User: How does this starting minibinder sit on its target, the response regulator NasT from an unclassified Sarcina?

Target: MKQTVPPCSILAAAGTQEMMKAILTVLRDLQTSLAHTGLQLRVTQAGTITEIKQQMAPPGARACPELLLFSMSARDTACIDDLLLLAGKNPQLQTVLLVRREVQAQLAYRCRKYQIYVLSLPLRTQILTEMLRMCLTMRSRLMEKEEELQRMRKKTNEMSIVTKAKCLLIQMRQMTEEEAHYYLEKRAMDEGLSKREVAMGIINMYS

Starting design: MSFEDELDELMQDAFDRVNELLAKAADSAESDDDDDDDEDLKKDLAAFHEIRADNAERVNELLAKVVAELDDEFS

Model: All structures and binding effects here are computed, with no experiment behind them. The binder lays two helices against NasT. The first runs along the target's helical face, from Ile127 to Leu149, while the second also reaches the strand around Tyr117. Below, residues numbered up to 75 are the binder's, and higher numbers are the target's.

User: What happens with Phe3→Ser and Phe15→His?

Model: Phe3 rests on Ile127, Glu130 and Met131, and Phe15 on Met138, Arg141 and Leu142. The mutant underperforms in silico and has no reliable placement. Polar side chains probably cover these greasy patches poorly.

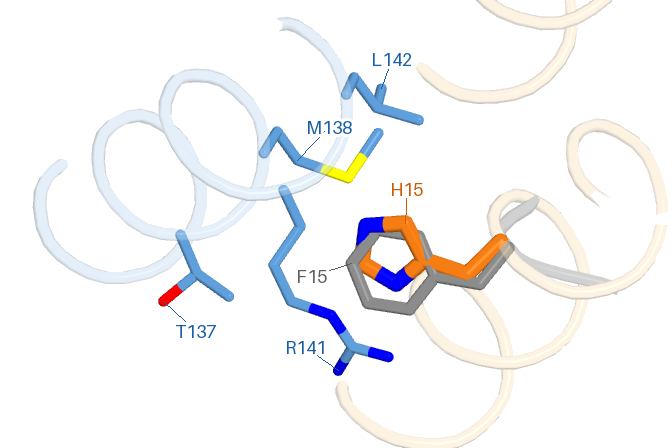
Phe15→His overlaid on the earlier pose near Met138 and Leu142, with the old side chain gray, the new orange and target residues blue. These views use one predicted model apiece and draw its polar contacts as dashes; the text follows the consensus of the predictions, so the two can differ.

User: And Met11→Glu, Ala14→His and Arg52→Gln?

Model: Met11 lies against Thr137 and Met138, Ala14 grazes Met138, and Arg52 hydrogen-bonds to Gln92 and Gln115. The combination is predicted to be deleterious, with its docking uncertain. Putting a charge beside Met138 is one plausible cost.

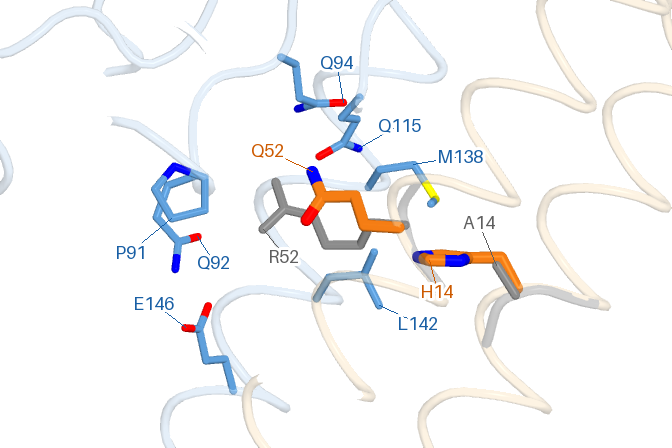
Arg52→Gln and Ala14→His overlaid on the earlier pose, with Gln92, Gln115 and Met138.

User: What about Leu41→Asp with Ala53→Glu?

Model: Leu41 meets Gln150 and Arg153, while Ala53 meets Lys113 and Tyr114. Weaker binding is predicted, and no dependable pose emerges. Nearby positive charges may not repay the cost of burying carboxylates.

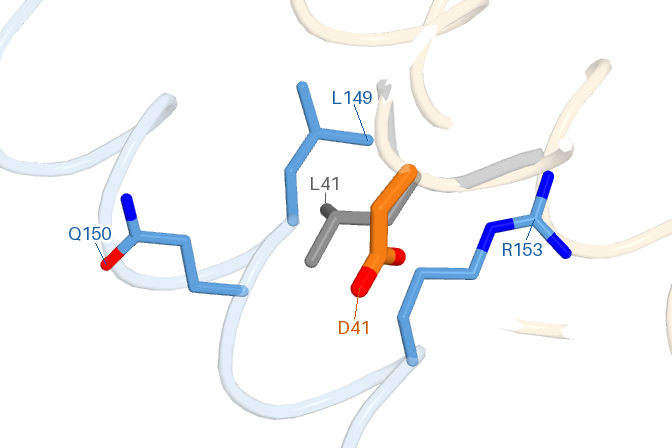
Leu41→Asp overlaid on the earlier pose, beside Gln150 and Arg153.

User: How about Leu7→Gln, Glu57→Ser and Asn60→His?

Model: Leu7 touches Glu130 and Met131, Glu57 touches Arg112, and Asn60 hydrogen-bonds to the backbone of Ile116 and Val118. This mutant underperforms in silico, its position unresolved. Histidine may fit the strand's edge less well than an amide, though any of the replacements could contribute.

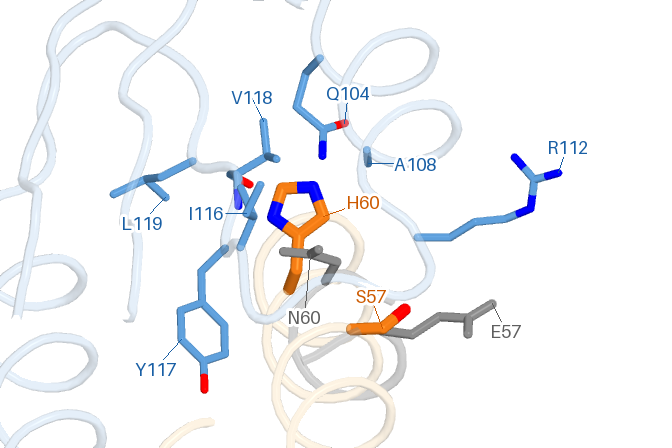
Asn60→His and Glu57→Ser overlaid on the earlier pose, near Arg112, Ile116 and Val118.

User: What if Leu41→Tyr accompanies Arg52→Gln?

Model: Leu41 lies on Gln150 and Arg153, and Arg52 bonds to Gln92 and Gln115. The pair is predicted to be beneficial and becomes the working design. Tyr41 adds contact with Leu149 and a hydrogen bond to Gln150, so its ring and hydroxyl both seem useful. Gln52 gives up Gln92 but keeps Gln115, suggesting that it did not cause the earlier setback on its own.

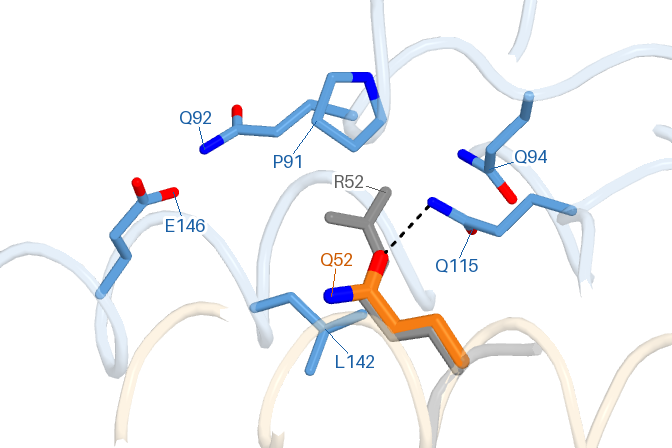
Arg52→Gln beside Gln92, Gln115 and Leu142.

User: From there, what do Leu22→Ala, Tyr41→Leu and Leu70→Glu do?

Model: Leu22 contacts Lys145, Leu149 and Met152, Tyr41 spans Leu149, Gln150 and Arg153, and Leu70 touches Arg124. The mutant is predicted to bind more weakly. Glu70 forms a salt bridge with Arg124, but Ala22 only brushes Lys145 and Leu41 retains just Leu149. Losing tyrosine's reach and hydrogen bond probably matters.

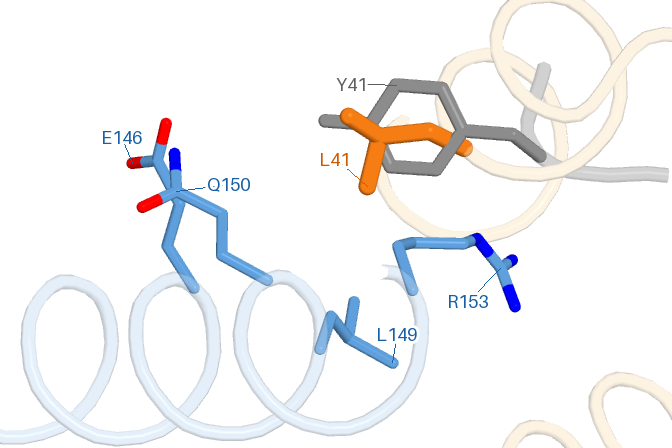
Tyr41→Leu near Leu149, Gln150 and Arg153.

User: And Ala29→Ile, Ala56→Val and Leu63→Met?

Model: Ala29 skims Arg153, Thr156 and Met159, Ala56 nestles against Gln115 and Tyr117, and Leu63 meets Met131. The set is predicted to be strongly deleterious, leaving no trustworthy arrangement. Branched valine might crowd the strand.

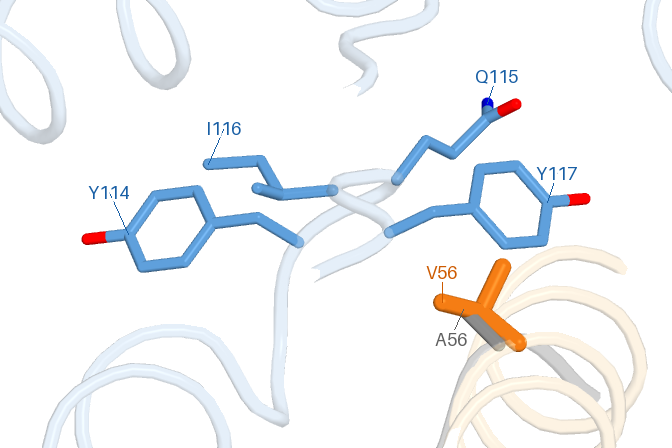
Ala56→Val beside Gln115 and Tyr117.

User: What of Ala29→Gln, Asn55→Trp and Asn60→Val?

Model: Ala29 is peripheral, Asn55 lightly touches Tyr117, Met134 and Met138, and Asn60 bonds to the strand's backbone. Much weaker binding is predicted, without a settled pose. Valine's side chain cannot make those hydrogen bonds, and tryptophan may be too bulky.

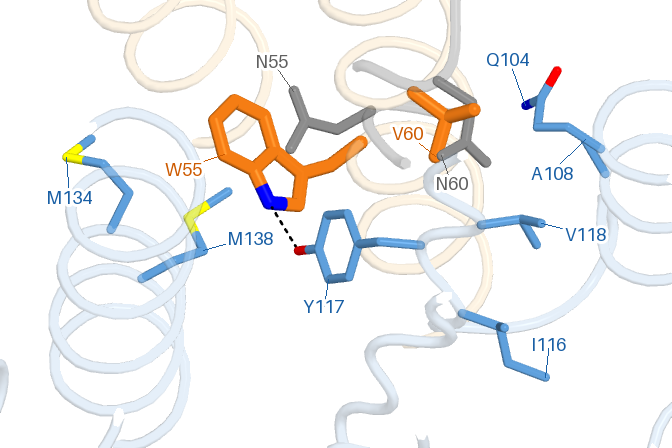
Asn60→Val and Asn55→Trp near Ile116, Tyr117, Val118 and Met134.

User: How does Ala56→Met fare with Leu63→Ser?

Model: Ala56 faces Gln115 and Tyr117, and Leu63 covers Met131. The mutant underperforms badly in silico and cannot be placed with confidence. Methionine may lack room, while serine would offer Met131 little cover.

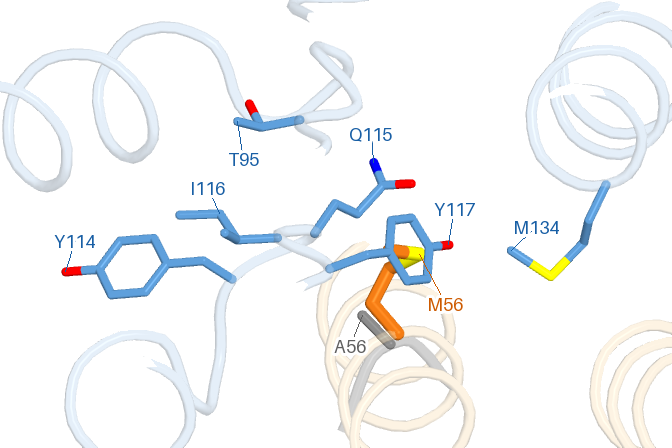
Ala56→Met overlaid on the earlier pose, beside Gln115 and Tyr117.

User: And Tyr41→Val with Ala56→Ser?

Model: Tyr41 bonds to Gln150, and Ala56 adjoins Tyr117. These replacements are predicted to be highly deleterious, again with uncertain docking. Valine lacks tyrosine's reach, and even serine may be too large or polar at 56, although Ala56 is never changed alone.

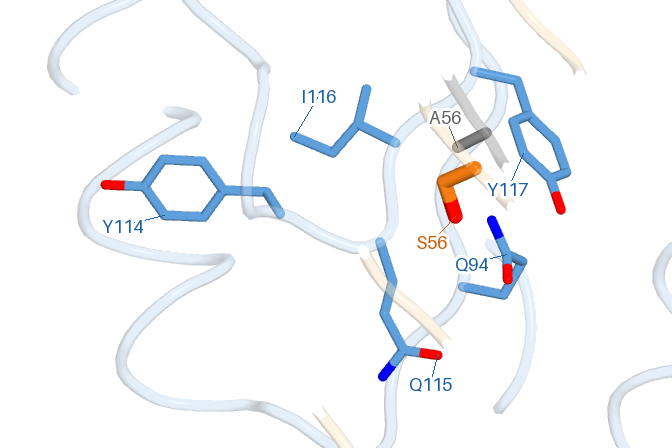
Ala56→Ser near Gln115 and Tyr117.

User: What about Val18→Leu, Leu22→Gly and Phe48→Met?

Model: Val18 touches Lys145, Leu22 lies on Lys145, Leu149 and Met152, and Phe48 meets Leu142, Lys145 and Glu146. Predicted to bind much more tightly, this becomes the working design. Leu18 reaches Leu142, Met48 keeps Leu142 and Lys145, and Gly22 only grazes Met152. Gln52 also gains Met138 and a hydrogen bond to Gln94. Longer leucine and flexible methionine may fit better around Leu142, but their separate shares are unknown.

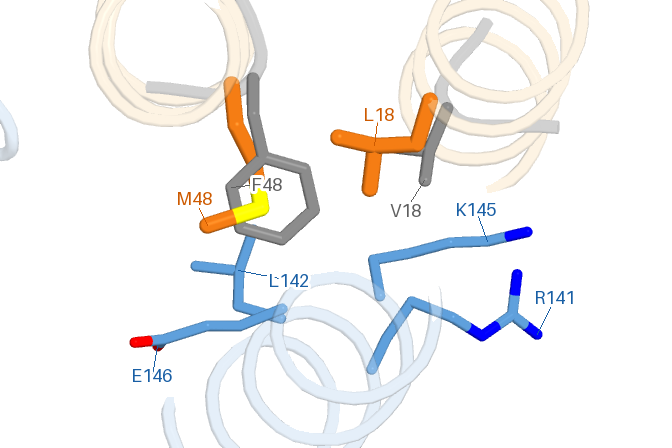
Phe48→Met and Val18→Leu around Leu142 and Lys145.

User: What follows from Asp34→Leu, Met48→Phe and Glu57→Asp?

Model: Asp34, in a loop, has no lasting target contact. Met48 touches Leu142 and Lys145, and Glu57 touches Arg112. The mutant underperforms severely in silico, with no credible pose. Earlier designs accommodate Phe48, so it may crowd the new Leu18, or the other replacements may be responsible.

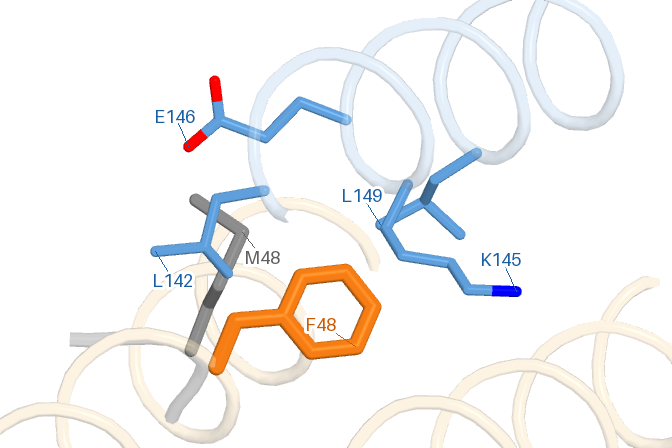
Met48→Phe beside Leu142, Lys145 and Glu146.

User: And Asp37→Gly, Asp44→Asn and Asn55→His?

Model: Asp37 brushes Arg153 and Asn157, Asp44 rests on Leu149, and Asn55 skims Tyr117 and Met138. The mutant outperforms the working design in silico and replaces it. Gly37's backbone hydrogen-bonds to Asn157, as does neighbouring Asp38, and Asn44 keeps Leu149. His55 settles against Tyr117, Met134 and Met138. These gains plausibly outweigh the loss of Met11's contact with Met138 and Gln52's with Gln94 and Met138.

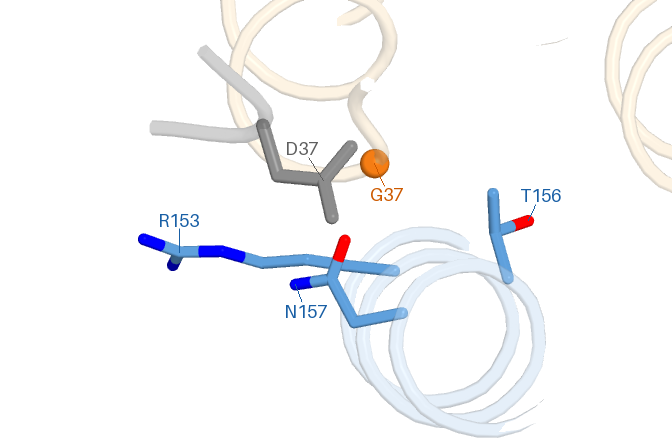
Asp37→Gly near Arg153 and Asn157.

User: What do Gly22→Ala and Asp71→Trp do?

Model: Gly22 hardly reaches Lys145, Glu148 and Met152, while Asp71 forms salt bridges with Arg101 and Arg124. The pair is predicted to be neutral and is not kept. Ala22 remains marginal, and Trp71 lies against Arg101, perhaps offsetting the lost bridges.

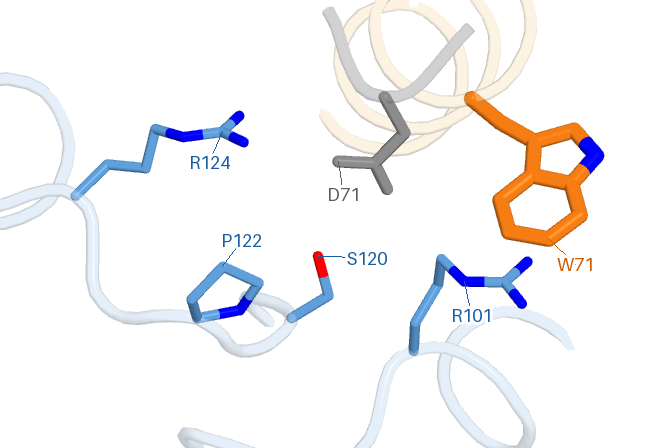
Asp71→Trp near Arg101 and Arg124.

User: And Glu4→Arg, Gly22→Tyr and Leu63→Ile?

Model: Glu4 hydrogen-bonds to Gln126 but sits near the like-charged Glu130. Gly22 makes little contact, and Leu63 meets Met131. The mutant performs about equally in silico, so the working design stays. Arg4 pairs with Glu130 but approaches Arg133, trading one repulsion for another. Tyr22 contacts Glu148 and Met152, and Ile63 adds Leu119. Why these extra contacts bring no gain is unclear.

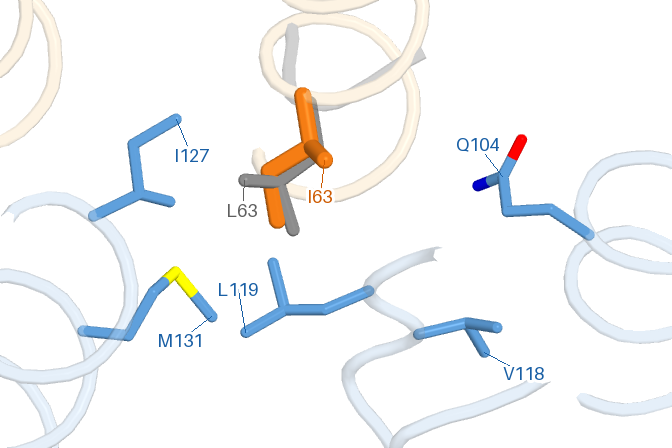
Leu63→Ile beside Leu119 and Met131.

User: Which design is best overall?

Model: It carries Val18→Leu, Leu22→Gly, Asp37→Gly, Leu41→Tyr, Asp44→Asn, Phe48→Met, Arg52→Gln and Asn55→His. It far outperforms the start in silico, with a confidently modelled interface.

Final design: MSFEDELDELMQDAFDRLNELGAKAADSAESDDDDDGDEDYKKNLAAMHEIQADHAERVNELLAKVVAELDDEFS

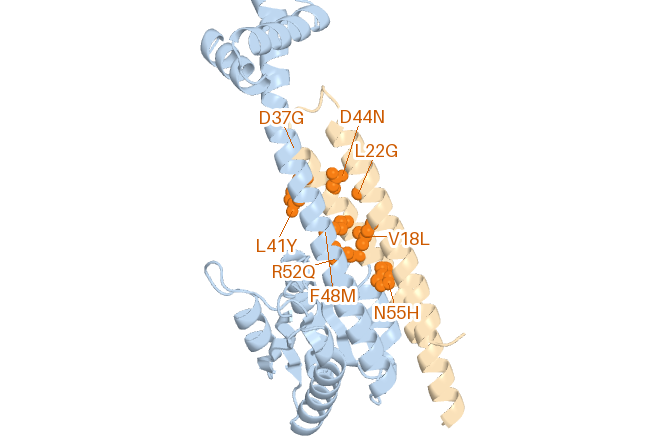
The final complex, with the target pale blue, the binder pale orange and side chains that differ from the start as orange spheres.

User: So what does this target want from a binder?

Model: The predictions favor hydrophobic cover from Ile127 to Leu142, supplied by Phe3, Leu7, Met11, Phe15, Leu18, Met48, Val59 and Leu63. Along the strand, they favor small Ala56, a modest ring in His55, and amides in Gln52 and Asn60 that bond to Gln115 and the target's backbone. Farther along the target's helix, Tyr41 supplies a ring and hydroxyl at Gln150, while Gly37 lets the binder's backbone meet Asn157. Positions 4, 22 and 71 appear more forgiving.

Since the replacements always come in groups, the cautions are inferences: avoid polar residues at 3, 7, 11 and 15, shortening Tyr41, enlarging Ala56 and removing the amide of Asn60.